The target is a DUF3240 domain-containing protein from Chromatiales bacteria, and the sequence used here may be just one domain of it.

Target sequence: MNATRLDDIQEEENEALLTLVLPPALSDMLVDWLLEQPEVEGFISLPVNGHGGSEHSMSAAEKVAGYRKGWMVQTHMPQKAACELLGRLKQQFRGSDVHYWMMPLIVGGHLE

The binder is a nanobody (VHH), numbered sequentially like the target and not by an antibody scheme.

Starting design: EVQLVESGGGLVQAGGSLRLSCVASGIDLGLSANAWYRQPPGNERDWVATILRTMTYYADSVKGRFTVSRDNAKNTLYLQMNSLEPEDTATYYCWDNKGNIWGQGTLVTVSS

Computed backbone of the complex, before any changes:
């Protein structure tokens, strides 16, 4: 089929999706911090349930429910910008229980 | 054994002040995020304030009146509560993020 179409889509191939997962007690602090960062044009956030952790890290309510509550943020930007943002995040939020990962975006866009 | 023990609660008149303490043993508060929560009678536990390294963040209802701080040498988290209102009546809990552990709580009653 059309290798050229994939190449056209990949004109933005240096973009990355940055995902952050954090405890709810830190969510407002992180969200306000992110809104101040120039690389962040926007992001989405949603409540999540973390599974597979040790029960000793869970509150009594979490042990009954079988999951740990968290807050997830997703945003995308050029990969170099994401790496620079992560460097600042690591310095500012050292000691937090914020988990992060980054994935390359094949394509991203907005339908007008 | 990991423990958090709150103290400093009591009965105080509206407009008064109290200072709560939370002494940790078996865990180093300085390597983690710490928070205060409160549970008003008959209600759910609400977030009050968080400290991570030098950053502090507060619920809107307590901004300007409460100050969270930490003394790493004493492994102790503090909550200075000024201009207390009857709506501040609650059991106050300290929380350590890394261990996901809570203290047993200290009762604060603000009389009108």
């Amino acid at each position: 089929m059309n290798a050229t179409r994939l190449d056209d889509i990949q004109e933005e191939e240096n973009e990355a999706l940055l995902t952050l997962v954090l405890p709810p007690a830190l969510s407002d602090m992180l969200v306000d911090w992110l809104l101040e960062q120039p690389e962040v044009e926007g992001f989405i956030s949603l409540p999540v349930n973390g599974h597979g952790g040790s029960e000793h890290s869970m509150s009594a309510a979490e042990k009954v429910a079988g999951y740990r509550k968290g807050w997830m943020v997703q945003t995308h930007m050029p990969q170099k910008a994401a790496c620079e943002l992560l460097g600042r995040l690591k310095q500012q939020f050292r000691g937090s229980d914020v988990h992060y990962w980054m994935m390359p975006l094949i394509v991203g866009g907005h339908l007008e | 054994e990991v423990q958090l023990v709150e103290s400093g609660g009591g009965l105080v008149q509206a407009g008064g002040s109290l200072r709560l303490s939370c002494v940790a043993s078996g865990i180093d508060l300085g390597l983690s995020a710490n928070a205060w929560y409160r549970q008003p009678p008959g209600n759910e536990r609400d977030w009050v304030a968080t400290i991570l390294r030098t950053m502090t963040y507060y619920a809107d209802s307590v901004k300007g009146r409460f100050t969270v701080s930490r003394d790493n040498a004493k492994n102790t988290l503090y909550l200075q509560m000024n201009s207390l209102e009857p709506e501040d009546t609650a059991t106050y809990y300290c929380w350590d993020n890394k261990g996901n552990i809570w203290g047993q709580g200290t009762l604060v009653t603000v009389s009108s």

The site on the target combines a helical stretch from Ala25 to Asp32, a helix end and loop from Gln92 to Asp97, and a loop around Ser57. The nanobody initially meets the first with its framework and all three CDR loops, the second mainly with CDR2, and the third with CDR3.

Every structure and outcome here is computed, and none has been measured. Each variant is built on the baseline, the best design so far, and its substitutions carry forward only if it improves on that design.

## Variant 1: A33I

Relative to the baseline, A33I weakens the predicted association with the target. The binder's Ala33, in CDR1, packs against the target's Leu26, whereas the isoleucine variant has no reliable pose. A branched side chain probably needs more room than this spot offers.

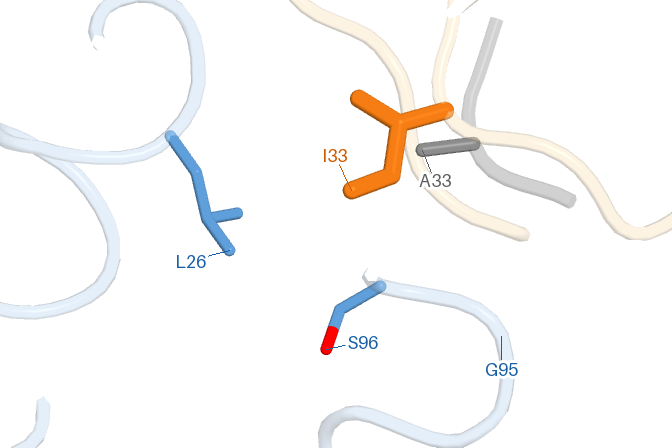
A33I near the target's Leu26, Gly95 and Ser96, with the old side chain gray, the new one orange and target residues blue. Only one of the repeated predictions is pictured each time, with dashes for its possible hydrogen bonds; the discussion ignores those that don't recur across predictions.

## Variant 2: L52Q/M55N

The binder with L52Q/M55N is a weaker predicted hit than the baseline. In CDR2, Leu52 and Met55 both rest on the target's Met29 and Phe93, and the variant cannot be placed with confidence. Polar amides plausibly make poor partners for this greasy patch, though either substitution could be responsible.

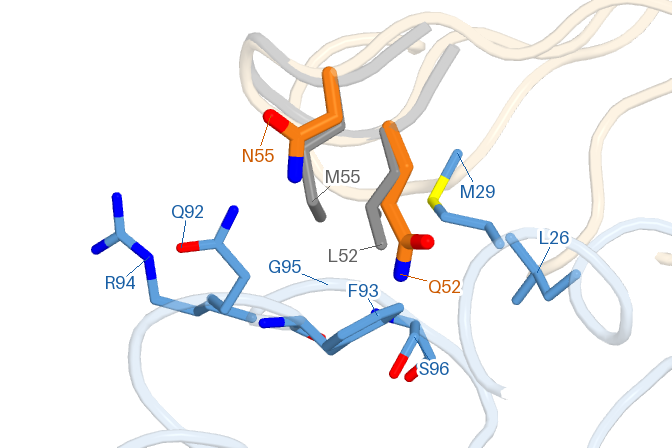
L52Q/M55N laid onto the earlier design's pose, near the target's Met29, Gln92 and Phe93.

## Variant 3: L31E/N97S

With L31E/N97S, the modelled interface is far better than the baseline's, and this variant becomes the new baseline. In CDR3, Asn97 hydrogen-bonds to the target's Arg68 and packs on its Asp97; the shorter Ser97 bonds instead to the backbone of the target's Gly95. CDR1 position 31 only grazes Gly95 as either leucine or glutamate, and a few packing contacts elsewhere disappear. The new backbone bond is an appealing explanation, but the two substitutions cannot be separated.

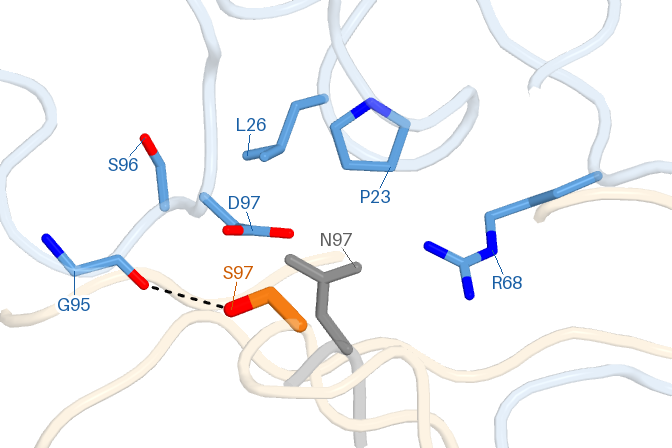
N97S near the target's Arg68, Gly95, Ser96 and Asp97.

## Variant 4: T50L/Y57F/S97N

For T50L/Y57F/S97N, the prediction suggests much poorer binding, and no dependable pose emerges. Each substitution removes a hydroxyl from a residue that hydrogen-bonds to the target: CDR2's Thr50 to the Ala25 backbone, CDR2's Tyr57 to Asp32, and Ser97 to the Gly95 backbone. Disturbing these anchors together may explain the size of the drop.

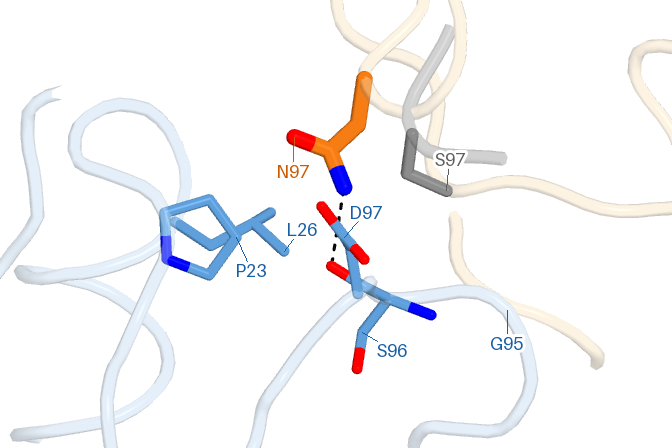
S97N near the target's Gly95, Ser96 and Asp97.

## Variant 5: Y57L

The binder with Y57L is expected to bind less avidly than the baseline. Leucine still packs on the target's Asp28 and Met29, but loses tyrosine's packing and hydrogen bond with Asp32. The binder's Leu52 gains contact with the target's Leu26, evidently too little to compensate. This single substitution suggests that position 57 needs a polar group for Asp32.

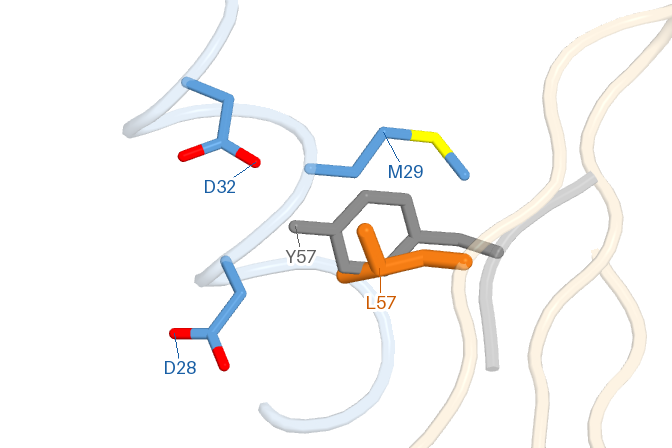
Y57L near the target's Asp28, Met29 and Asp32.

## Variant 6: T50I/M55R

T50I/M55R greatly weakens the predicted association, leaving the pose uncertain. Isoleucine keeps the branching of Thr50 but lacks a hydroxyl for the target's Ala25 backbone. Arginine brings a charge to where Met55 lies against the target's Met29 and Gln92. Either could be costly.

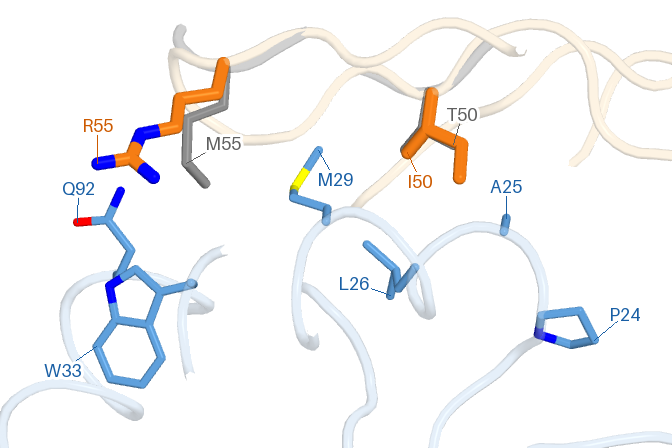
T50I/M55R laid onto the earlier design's pose, near the target's Ala25, Met29 and Gln92.

## Variant 7: R53V/T56L

R53V/T56L, both in CDR2, gives a weaker predicted hit. In this baseline, Arg53 hydrogen-bonds to the backbone of the target's Gln91 and Gln92, despite sitting near the like-charged Arg94. Valine removes that repulsion but also the bonds, and only brushes the target. Position 56 gives up a marginal contact with Met29, so the lost hydrogen bonds seem the likelier cause.

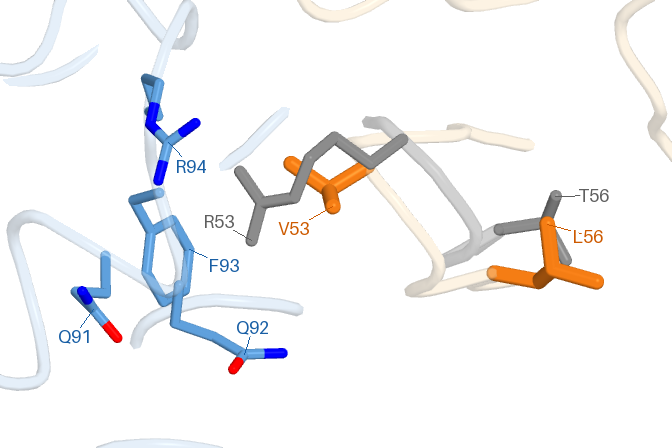
R53V/T56L near the target's Gln91, Gln92, Phe93 and Arg94.

## Variant 8: T56L/Y57H/N100Q

With T56L/Y57H/N100Q, the modelled interface is about equal to the baseline's, so the variant is not kept. His57 reproduces tyrosine's contacts, including the hydrogen bond to the target's Asp32, and position 56 stays peripheral. In CDR3, Gln100 trades Asn100's bond to the target's Ser57 backbone for bonds to Arg68 and Asp97. These may simply be even exchanges.

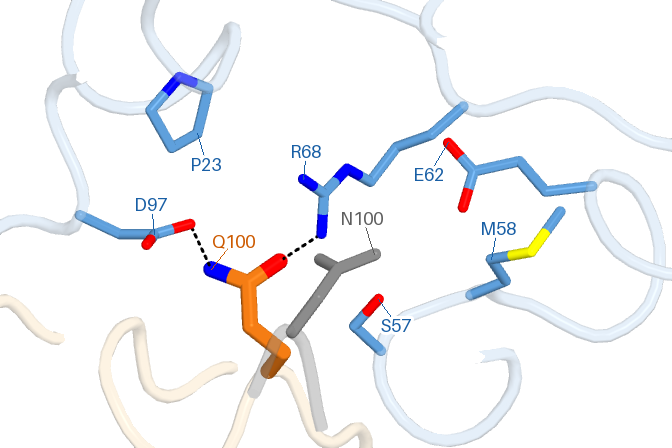
N100Q near the target's Ser57, Arg68 and Asp97.

## Variant 9: E31D/N100Q

Modelling E31D/N100Q suggests poorer binding. Asp31, like Glu31, only skims the target's Gly95. Gln100 stays against the target's Ser57, bonding backbone to backbone, and adds a hydrogen bond to Asp97. These contacts do not explain the decline. Because N100Q also appears in the neutral variant 8, some suspicion falls on E31D.

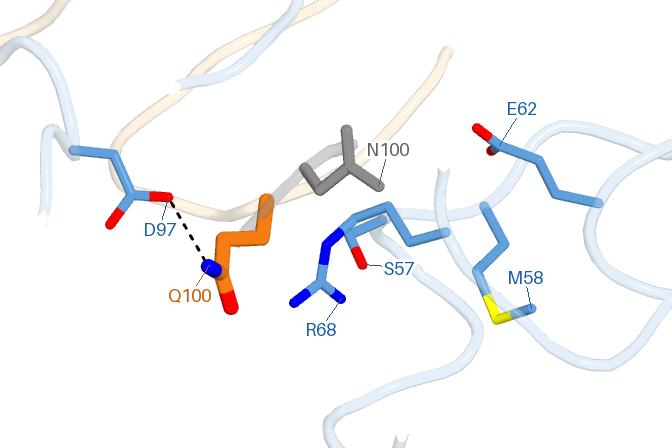
N100Q near the target's Ser57, Glu62, Arg68 and Asp97.

## Variant 10: S97G/G99N

The binder with S97G/G99N is predicted to bind less avidly. Without its serine side chain, position 97 loses the bond to the target's Gly95 and only brushes Arg68 and Asp97. Nearby in CDR3, Asn99 makes glancing contact with the target's His56 and Ser57, little more than glycine does. An anchor seems to be lost with nothing to replace it.

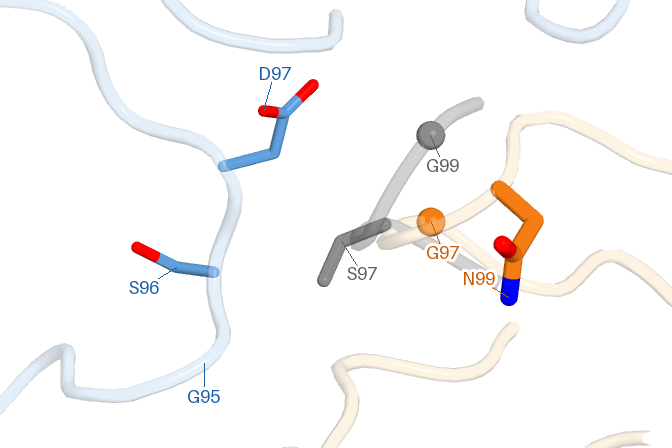
S97G/G99N near the target's Gly95, Ser96 and Asp97.

## Variant 11: G99S

G99S weakens the predicted association. Like asparagine, serine only grazes the target's His56 and Ser57, so contacts offer no explanation. Glycine may allow a CDR3 backbone shape that other residues resist, in which case G99N could also contribute to the previous result.

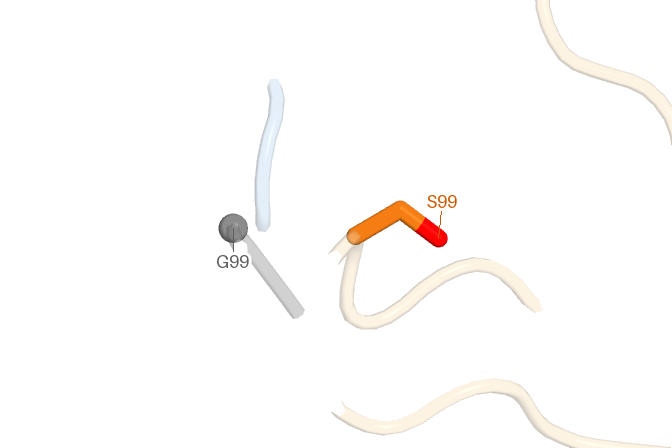
G99S, with no target residue close enough to be drawn.

## Variant 12: Y57F/S97G

The binder with Y57F/S97G is a weaker predicted hit. Phe57 keeps tyrosine's packing on the target's Asp28, Met29 and Asp32 but cannot hydrogen-bond to Asp32, while Gly97 again loses the bond to Gly95. Preserving the ring is apparently not enough when both hydroxyls go.

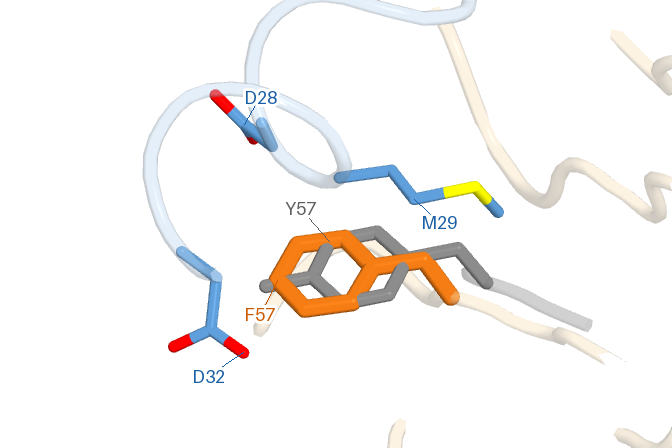
Y57F near the target's Asp28, Met29 and Asp32.

## Variant 13: Y57Q

With Y57Q, the modelled interface is better, making this the new baseline. Glutamine packs on the target's Asp28 and Met29, as leucine does in variant 5, but its amide also preserves the hydrogen bond to Asp32. The ring is therefore dispensable. Why glutamine surpasses tyrosine is less clear, though a flexible side chain may meet the carboxylate at a better angle.

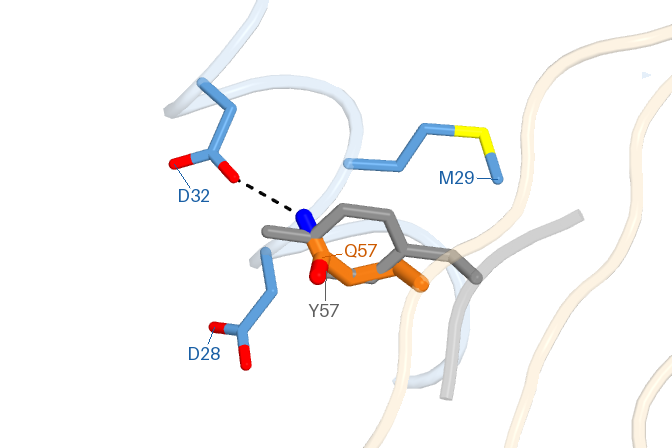
Y57Q near the target's Asp28, Met29 and Asp32.

## Variant 14: A35L/L52T/S97N

For A35L/L52T/S97N, the prediction suggests much poorer binding, with no trustworthy pose. Leucine adds bulk at CDR1's Ala35, which lies just within reach of the target's Ala25. Threonine offers less nonpolar surface than Leu52 to Met29 and Phe93, and asparagine replaces the serine that grips Gly95 and Ser96. All are plausible liabilities, and none is isolated.

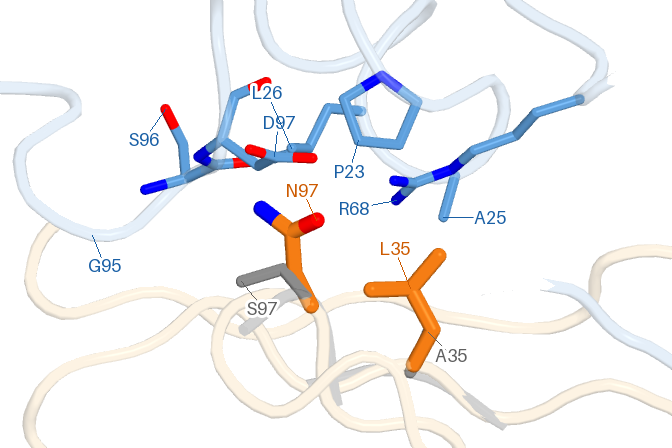
S97N and A35L laid onto the earlier design's pose, near the target's Ala25, Gly95 and Ser96.

## Variant 15: R53H/T56I/Q57K

The binder with R53H/T56I/Q57K is expected to bind more avidly, and it becomes the baseline. Lys57 turns the hydrogen bond with the target's Asp32 into a salt bridge while still packing on Met29. His53 keeps the packing and backbone hydrogen bond that Arg53 makes by this stage with the target's Arg94, probably with less charge repulsion. Ile56, like threonine, hardly contacts Met29. Better charge matching is a reasonable inference, with the credit shared.

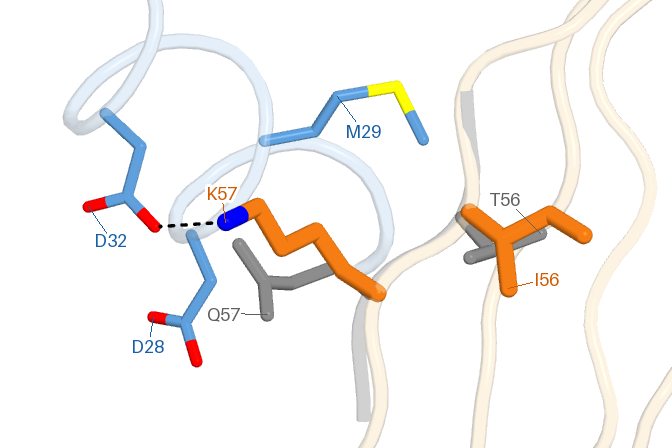
Q57K and T56I near the target's Asp28, Met29 and Asp32.

## Variant 16: K57R

K57R leaves the predicted association essentially unchanged, so lysine stays. Arginine keeps the salt bridge to the target's Asp32 and adds packing on Asp28 without evident benefit. Either long, positive side chain appears to serve.

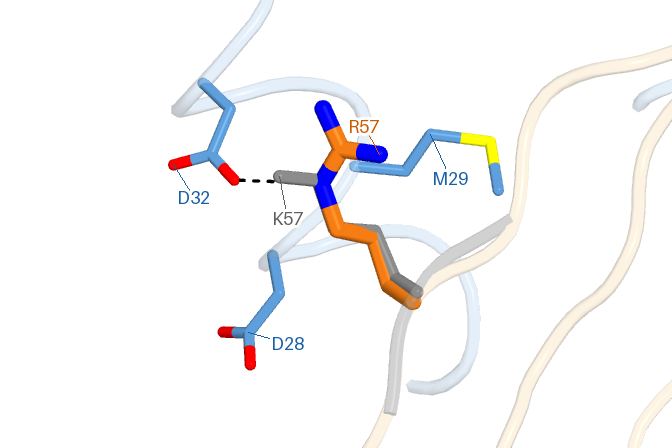
K57R near the target's Asp28, Met29 and Asp32.

## Variant 17: L52F/N100H/I101L

The binder with L52F/N100H/I101L is a far weaker predicted hit. Phe52 keeps leucine's contacts with the target's Met29 and Phe93 and reaches Ser96, but the neighboring His53 loses its bond to the Arg94 backbone, perhaps because the ring displaces CDR2. His100 swaps the bond to the target's Ser57 backbone for one to Asp97, and CDR3 position 101 makes no lasting contact either way. The lost backbone bonds may matter, although variant 8 tolerates losing the one to Ser57.

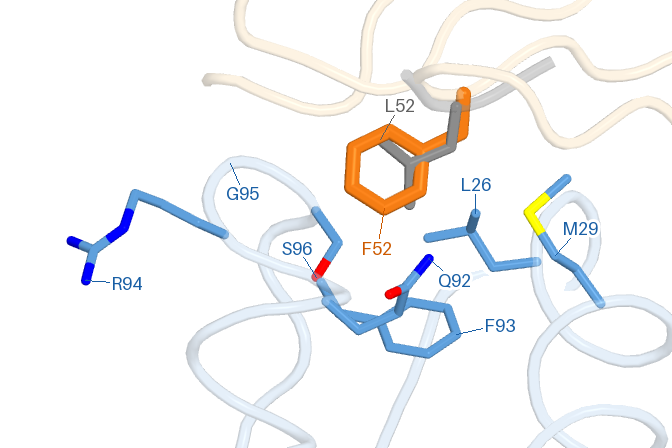
L52F near the target's Met29, Phe93, Arg94 and Ser96.

## What the predictions favor

The best design overall is variant 15, which carries L31E/R53H/T56I/Y57K/N97S relative to the start. It has a confidently modelled interface and is predicted to bind far better than the starting design.

Final design: EVQLVESGGGLVQAGGSLRLSCVASGIDLGESANAWYRQPPGNERDWVATILHTMIKYADSVKGRFTVSRDNAKNTLYLQMNSLEPEDTATYYCWDSKGNIWGQGTLVTVSS

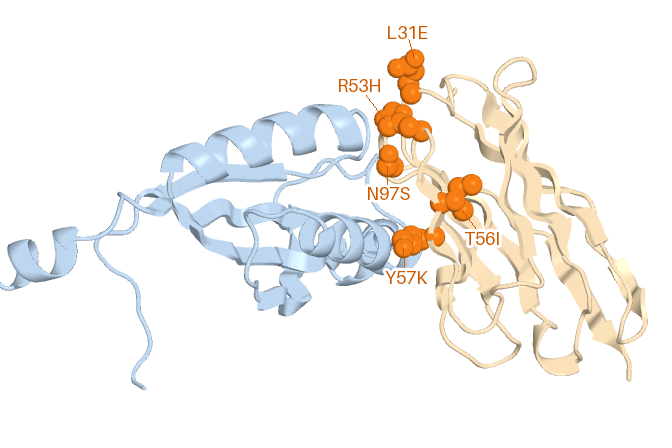
The whole final complex, with the target pale blue, the binder pale orange and side chains that differ from the start as orange spheres.

The predictions favor a close nonpolar fit around the target's Ala25, Leu26, Met29 and Phe93. The binder supplies it with a small Ala33, medium-sized Leu52 and Met55, and the aromatic Tyr37, Trp47 and Trp95, which are never varied.

Around that core, they favor well-placed polar groups. The clearest case is binder position 57, which needs a hydrogen-bond donor for the target's Asp32, with lysine or arginine in the best designs. The binder's Thr50, His53, Ser97 and Asn100 bond to the target's backbone at Ala25, Arg94, Gly95 and Ser57, respectively, although their value is inferred only from combined substitutions. Glu31 and Gly99 seem worth keeping despite their scant contact.

The predictions disfavor extra bulk at binder position 33, replacing Gly99, and a purely nonpolar residue at 57. More tentatively, they argue against polar or charged residues at 52 and 55, a large ring at 52, and losing the small hydroxyl side chains at 50 and 97.